Q: The target is a DUF7736 domain-containing protein from Enterococcus: MSMTKEEKVILSAYTGYYLTNDFDAIHEYINQILGRTVTIDELFEFEILEEIQRKSKEDFVKVIYS

The starting minibinder is: MEEELFRNLDPRARERLKEVYEELFDLFEAAERALERGEAEVVKTESGRVVRFRTEDGEFRIPWTPEKIRILREIGRAVFQ

This is the structural model for those sequences.
């Protein structure tokens, strides 16, 4: 069974390796889990990347065990 | 938490994680090939290097840092243990 786009968005955010080229979808998801609008430049900051991983972990676990 | 997550995967969860690994590995290899051919751009950011390259599916950007490579290795370890 192949992954859905929604699953790829979550995996992209968690791993930092973007598995889809729908960058707007990934960015929207990141904004949603962080609760604010994040700039593109911020996406390359260590603190922000750590927060993204931390905030997306529950969704990532659901993807793996779904 | 990562150690607990990956320690005792049931067969379905393992297969899902294997799918993730295969996607990440394919993307990583595509980036390596693009770099070798001089068809990728390397951009230095605060969090490290990012490789930008194009495939038939469009443009991809992936982090080329030790931390992200570690994540790829963690997934691979869980799949093959």
């Amino acid at each position: 069974m192949s992954m859905t786009k929604e699953e790829k968005v979550i995996l992209s955010a968690y791993t930092g390796y973007y598995l889809t080229n729908d960058f707007d979808a990934i960015h929207e998801y990141i904004n949603q889990i962080l609760g604010r609008t994040v700039t593109i430049d911020e996406l390359f900051e260590f603190e922000i990347l750590e927060e993204i991983q931390r905030k997306s972990k529950e969704d990532f676990v659901k993807v793996i065990y779904s | 938490m990562e150690e607990e997550l990956f320690r005792n995967l049931d067969p379905r969860a393992r297969e899902r994680l294997k799918e993730v690994y295969e996607e990440l590995f394919d993307l990583f290899e595509a980036a390596e090939r693009a770099l070798e051919r001089g068809e990728a751009e390397v951009v230095k950011t605060e969090s490290g290097r990012v490789v930008r390259f194009r495939t038939e599916d469009g443009e991809f950007r992936i982090p080329w840092t030790p931390e992200k490579i570690r994540i790829l290795r963690e997934i691979g370890r869980a799949v093959f243990q």

A: All structures and binding effects here are computed, so however believable, they remain unmeasured predictions.

Q: The first candidate makes the binder swaps Leu5Asp+Phe28Tyr. What happens?

A: Neither old residue has a known partner, since the starting design has no reliable placement on the target. The result is a predicted loss. The candidate is equally unsettled, so contacts offer no explanation, and the starting design remains the parent.

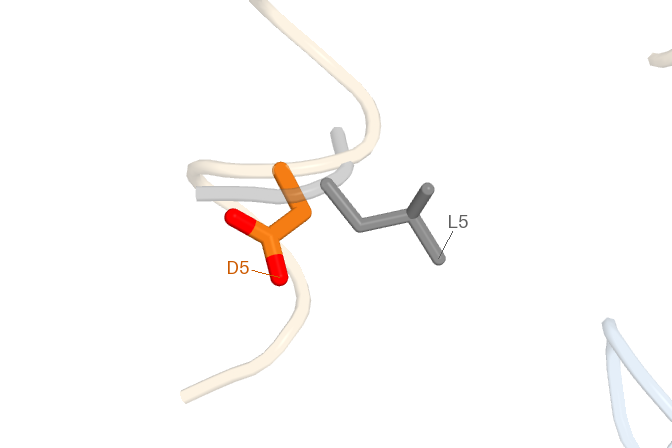
Leu5Asp, with the old binder overlaid on the new pose, the old side chain gray and the new orange; target residues would be blue, but none is near enough. Dashes in these pictures mark polar contacts in a single prediction; only those that persist from model to model count as bonds in the text.

Q: What about Val43Arg+Arg61Ile?

A: These strand positions have no established contacts either. A loss is predicted, again without a dependable pose to interpret.

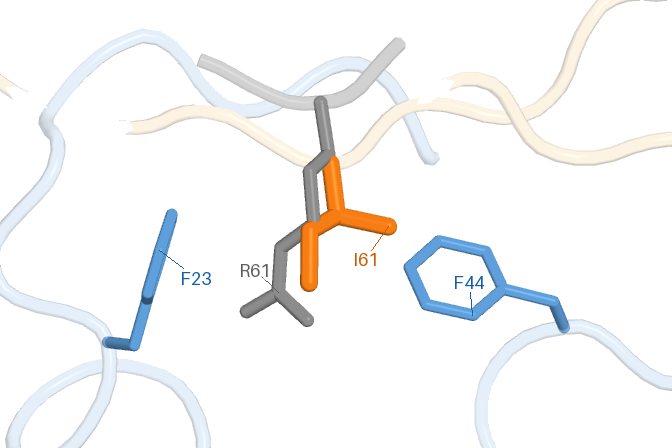
Arg61Ile with target Phe23 and Phe44.

Q: And Phe6Leu+Glu19Asp?

A: Phe6, in the opening loop, and Glu19, in the first helix, lack known partners. Shrinking both gives a predicted loss and leaves the placement uncertain.

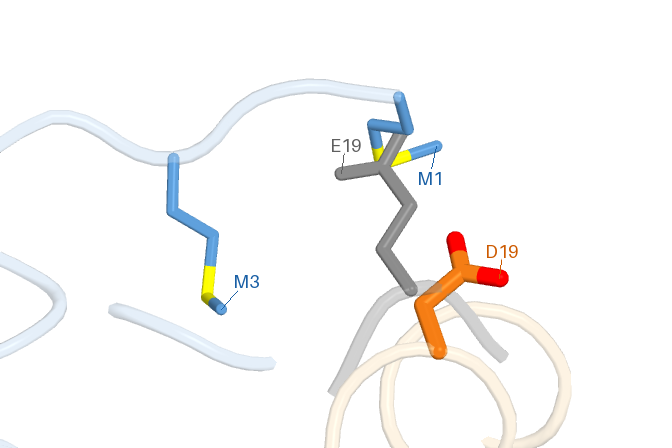
Glu19Asp with target Met1 and Met3.

Q: How does Phe6His+Leu27Met+Ile62Leu fare?

A: The old residues, in the opening loop, first helix and third strand, have no assignable contacts. This is a predicted loss, with no clear docking to show why.

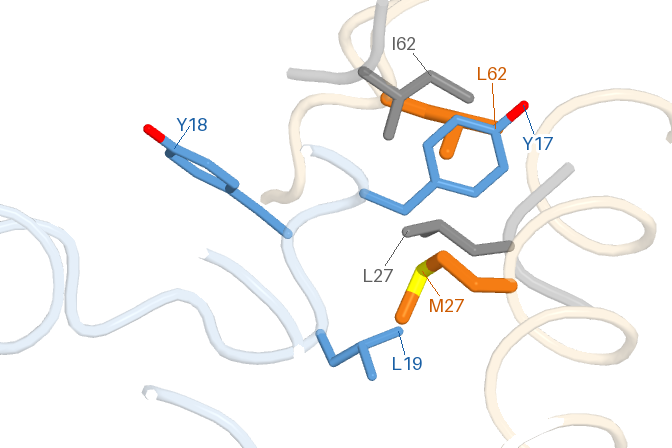
Leu27Met and Ile62Leu with target Tyr17, Tyr18 and Leu19.

Q: Next is Glu2Gln+Arg12Met+Ala13Leu.

A: What these three touch near the binder's start is unknown. Removing two charges and adding hydrophobic bulk brings a predicted loss, and the pose stays unresolved.

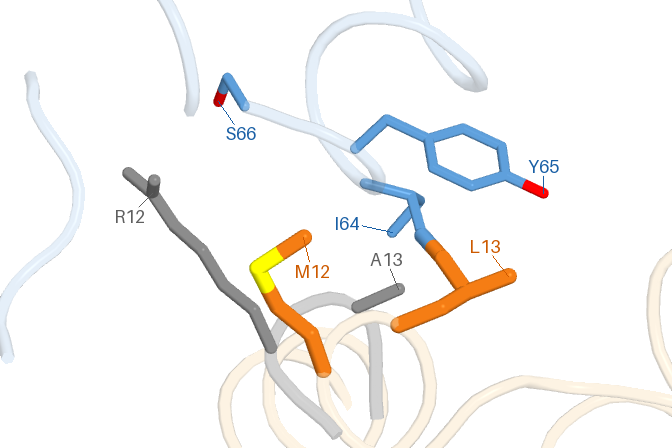
Ala13Leu and Arg12Met with target Ile64, Tyr65 and Ser66.

Q: What comes of Arg12Asn+Glu19Leu+Leu24Met?

A: All three lie in the first helix, without defined partners. The predicted gain is large, making this the new parent. A credible pose emerges: Asn12 hydrogen-bonds to the backbone of target Ser66, Leu19 grazes target Met1 and Met3, and Met24 rests on target Thr15 and Tyr17. The helix probably suits this largely nonpolar surface better, though no swap can be credited alone.

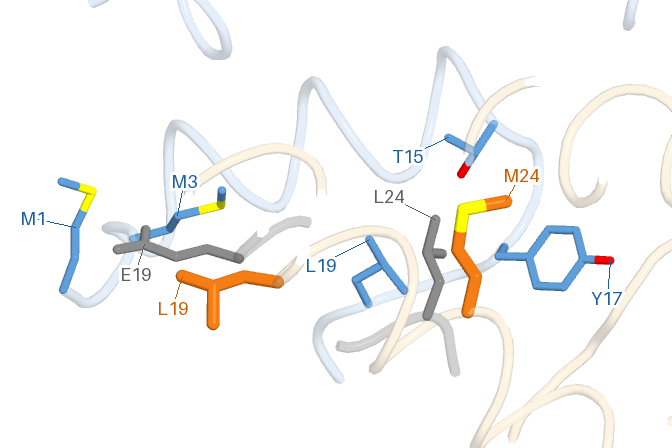
Leu24Met and Glu19Leu with target Met1, Met3, Thr15, Tyr17 and Leu19.

Q: And Asn12Lys by itself?

A: Asn12 bonds to the backbone of target Ser66. The prediction is essentially unchanged, so the parent stays. Lysine makes the same bond, suggesting that either donor serves.

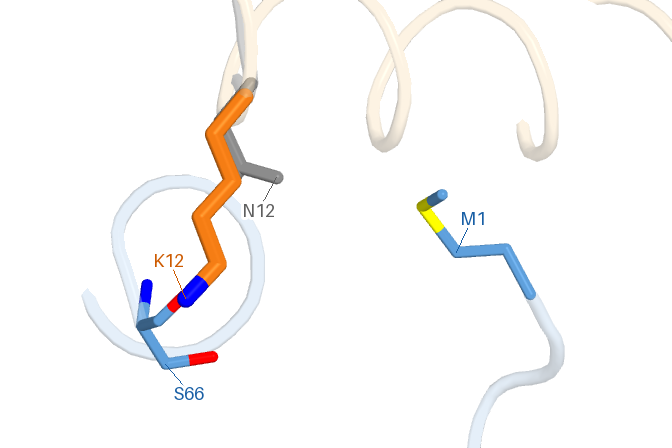
Asn12Lys with target Met1 and Ser66.

Q: What does Leu19Ile+Met24Leu do?

A: Leu19 brushes target Met1 and Met3, while Met24 lies against target Thr15 and Tyr17. A large loss is predicted, and the pose becomes unreliable. Branched leucine may fit worse than flexible methionine, or isoleucine may disfavor the helix.

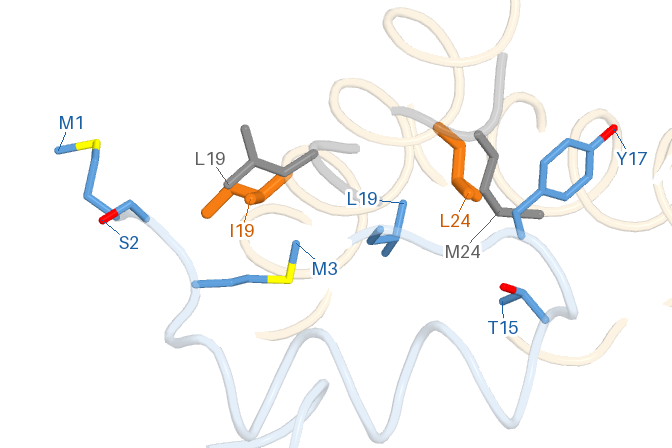
Met24Leu and Leu19Ile with target Met1, Ser2, Met3, Thr15, Tyr17 and Leu19.

Q: What about Pro63Val, in the third strand?

A: Pro63 touches target Gly16, Phe44 and Leu49. The swap gives a predicted gain and is carried forward. Valine keeps that packing and adds a backbone-to-backbone hydrogen bond with target Gly16. Proline has no amide hydrogen to donate, which likely explains the difference.

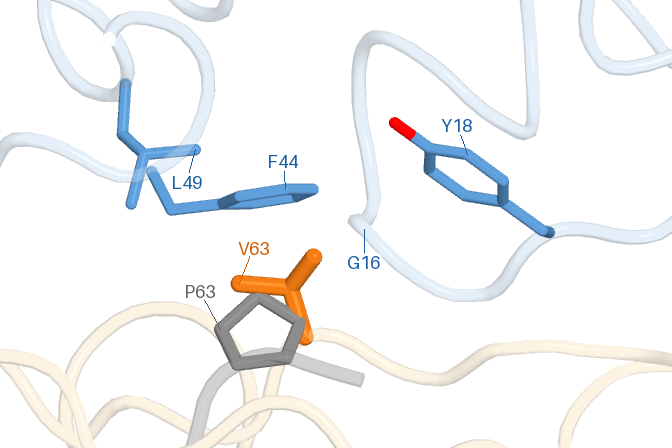
Pro63Val with target Gly16, Tyr18, Phe44 and Leu49.

Q: How about Arg16Lys+Leu17Val?

A: Arg16 contacts target Met3, forms a salt bridge with target Glu7, and hydrogen-bonds to target Ser66 and the target's Val63 backbone. Leu17 meets target Ile64. Together the swaps bring a large predicted loss. Lysine keeps the bridge but loses Met3 and the Val63 bond, while valine still reaches Ile64. Arginine's broader head may hold more partners at once.

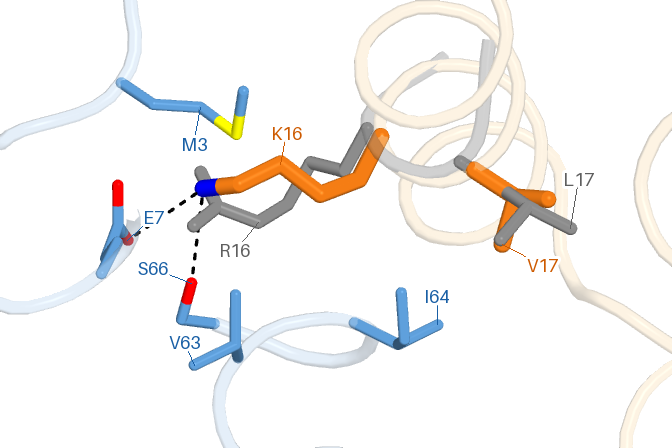
Arg16Lys and Leu17Val with target Met3, Glu7, Val63, Ile64 and Ser66.

Q: Next comes Leu19Phe+Val43Arg.

A: Leu19 leans on target Met1, and Val43 has no persistent partner. A predicted gain makes this the parent. Phe19 covers both target Met1 and Met3, and Arg43 forms a salt bridge with target Asp41. Aromatic rings pack well against methionine, but either swap could be responsible.

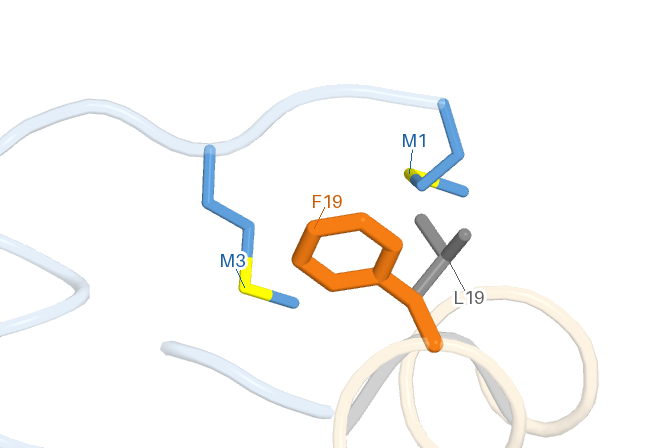
Leu19Phe with target Met1 and Met3.

Q: And Leu5Ile+Arg16Lys+Leu27Phe?

A: Leu5 touches target Lys57 and bonds through its backbone to target Tyr65. Arg16 holds its network, now including target Met1, and Leu27 meets target Tyr17 and Tyr18. The predicted loss is large. Ile5 shifts to target Phe60 and Val61, Phe27 keeps both tyrosines, and Lys16 drops the Glu7 bridge. Arg43's bridge and binder Arg61's backbone bond to target Tyr18 also vanish, so the damage may be distributed.

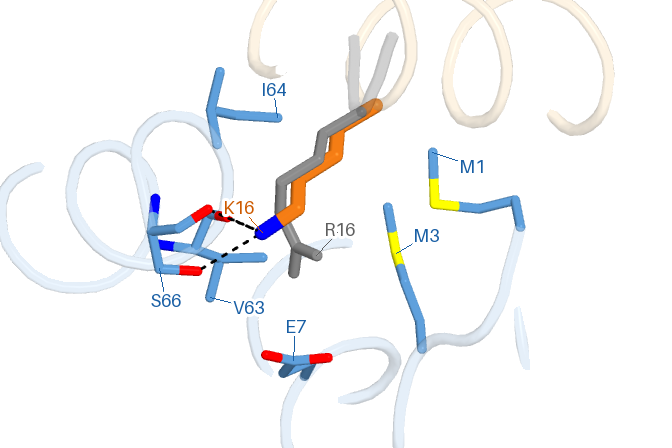
Arg16Lys with target Met1, Met3, Glu7, Val63, Ile64 and Ser66.

Q: What follows from Val50Phe+Phe60Ile+Thr65Met?

A: Binder Val50 sits on target Phe44, binder Phe60 on target Thr20, and Thr65 skims target Leu49. This candidate shows a large predicted loss. Phe50 adds target Leu49, Ile60 moves to target Phe23, and Met65 finds no lasting partner. Backbone bonds to target Tyr18 and Asn21 disappear, suggesting a displaced strand.

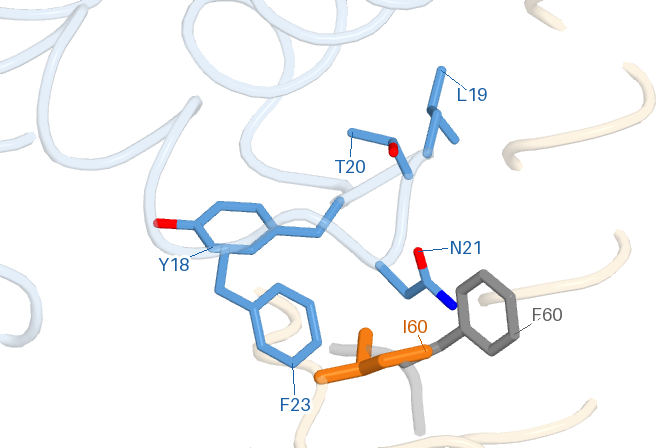
Phe60Ile with target Tyr18, Leu19, Thr20, Asn21 and Phe23.

Q: What about Arg43Ala+Val63Phe+Lys68Ala?

A: Arg43 pairs with target Asp41, binder Val63 holds target Gly16, Phe44 and Leu49, and Lys68 touches target Tyr14, Thr15, Gly16 and Gln53. No real change is predicted, and the parent stands. Phe63 keeps the backbone bond and adds target Tyr18 and Leu43, while the alanines move to target Phe44 and Tyr17. Extra packing may offset the lost polar contacts.

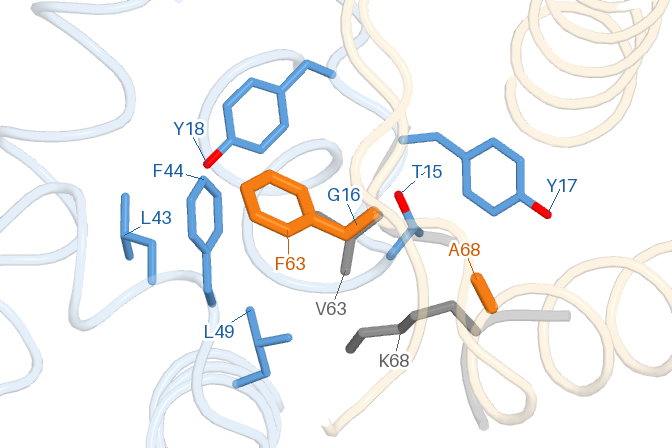
Val63Phe and Lys68Ala with target Thr15, Gly16, Tyr17, Tyr18, Leu43, Phe44 and Leu49.

Q: How does Glu2Ala+Leu9Phe+Glu46Arg do?

A: Glu2 lightly touches target Tyr14 and Gln53, Leu9 rests on target Tyr65, and Glu46 on target Phe46. The outcome is a large predicted loss. Ala2 and Phe9 lose steady contact, and Arg46 only grazes target Phe46 and Glu47. All three loop positions loosen, which probably adds up.

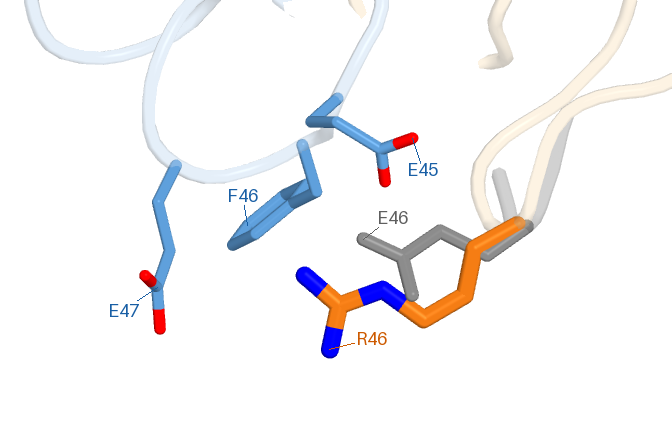
Glu46Arg with target Glu45, Phe46 and Glu47.

Q: And Met24Ala+Phe60Arg?

A: Met24 spans target Thr15 and Tyr17, and binder Phe60 lies on target Thr20. The pair yields a predicted loss. Arg60 keeps its partner, but Ala24 reaches only Tyr17, and neighboring Val20 and Glu23 lose their grip on the target. Alanine may leave the helix underpacked.

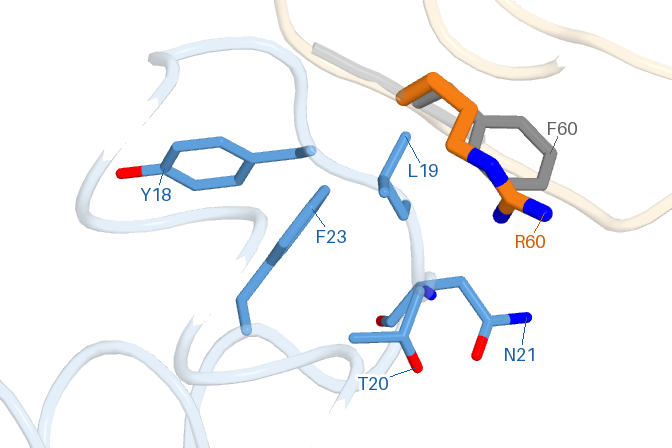
Phe60Arg with target Tyr18, Leu19, Thr20, Asn21 and Phe23.

Q: What about Leu5Ile+Arg16Ile+Phe19Tyr?

A: Leu5 meets target Lys57 and Tyr65, Arg16 has its polar network, and Phe19 covers target Met1 and Met3. A loss is predicted. Ile5 adds target Phe60 and Val61, and Tyr19 keeps both methionines, but Ile16 merely packs against target Met1 and Ile64. Its inability to replace arginine's bonds is the likeliest cause.

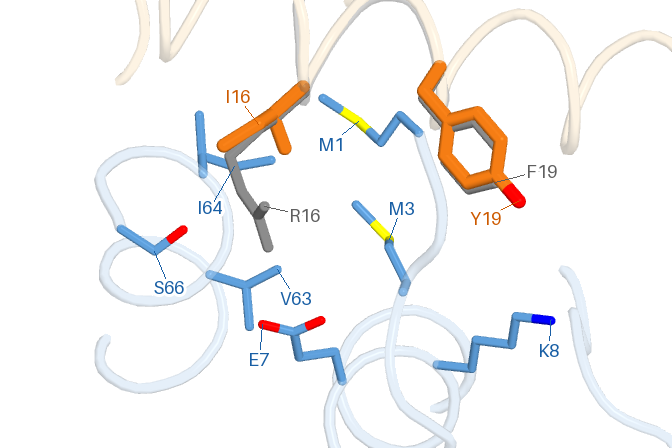
Arg16Ile and Phe19Tyr with target Met1, Met3, Glu7, Lys8, Val63, Ile64 and Ser66.

Q: What happens with Leu5Asp+Phe60Arg+Arg61Ile?

A: Leu5 lies against target Lys57, binder Phe60 against target Thr20, and Arg61 against target Tyr18 and Phe23, bonding to Tyr18's backbone. The combination is a predicted gain and becomes the parent. Asp5 forms a salt bridge with Lys57, Arg60 and Ile61 keep the old contacts, and Phe6 gains target Ile64 and Tyr65. Charge pairing plausibly helps secure the opening loop. Each swap also appears in an earlier losing candidate, so context seems to matter.

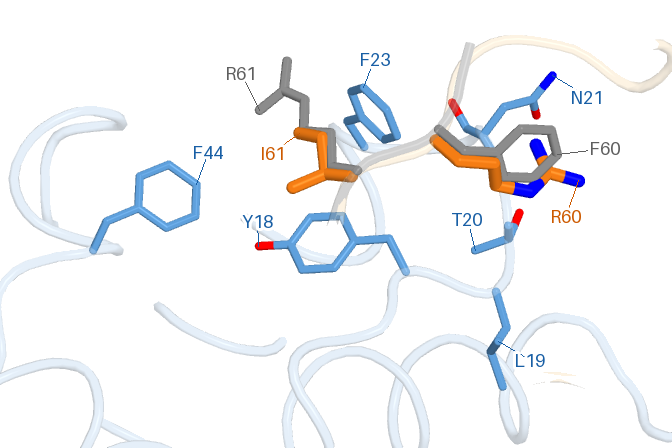
Arg61Ile and Phe60Arg with target Tyr18, Leu19, Thr20, Asn21, Phe23 and Phe44.

Q: And Arg16Lys+Ser47Arg+Lys68Arg?

A: Arg16 bridges to target Glu7 within its network, Ser47 touches target Phe46, and Lys68 meets target Tyr14, Thr15 and Gln53. This brings a predicted loss. Arg47 keeps its contact and Arg68 adds a bond to the backbone of target Leu49, but Lys16 loses the bridge. Binder Glu67 also leaves target Gln53 and nears like-charged target Glu50. Both changes may contribute.

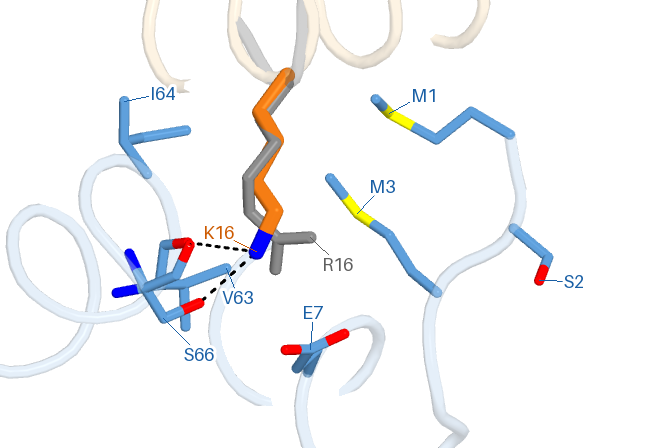
Arg16Lys with target Met1, Ser2, Met3, Glu7, Val63, Ile64 and Ser66.

Q: Which design is best overall?

A: The last parent, a large predicted gain over the start, with a confidently modelled interface. It carries Leu5Asp+Arg12Asn+Glu19Phe+Leu24Met+Val43Arg+Phe60Arg+Arg61Ile+Pro63Val.

Its sequence is: MEEEDFRNLDPNARERLKFVYEEMFDLFEAAERALERGEAEVRKTESGRVVRFRTEDGERIIVWTPEKIRILREIGRAVFQ

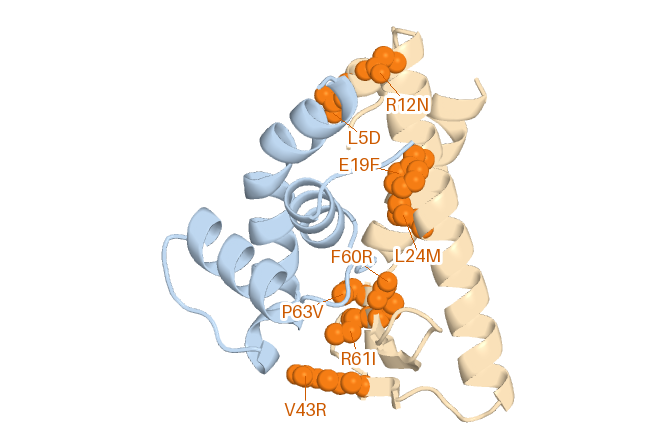
The final complex, with the target pale blue, the binder pale orange and side chains differing from the start as orange spheres.

Q: What does this target want from a binder?

A: In the first helix, the predictions favor arginine at 16, linking target Glu7, Val63 and Ser66. Every candidate replacing it shows a predicted loss, though always alongside other swaps. They also favor a hydrogen-bond donor at 12, a large hydrophobic residue at 19 over the target's two methionines, and methionine at 24 against target Thr15 and Tyr17.

In the third strand, they favor backbone bonds from binder positions 61 and 63 to target Tyr18 and Gly16, with a hydrophobic side chain at 63 facing target Phe44 and Leu49. Around the edges, they favor Phe6 and Leu9 on target Tyr65 and, more tentatively, Asp5 opposite target Lys57 and Arg43 opposite target Asp41.

They argue against proline at 63, lysine or isoleucine at 16, leucine or alanine at 24, and added bulk that costs the strand its backbone bonds.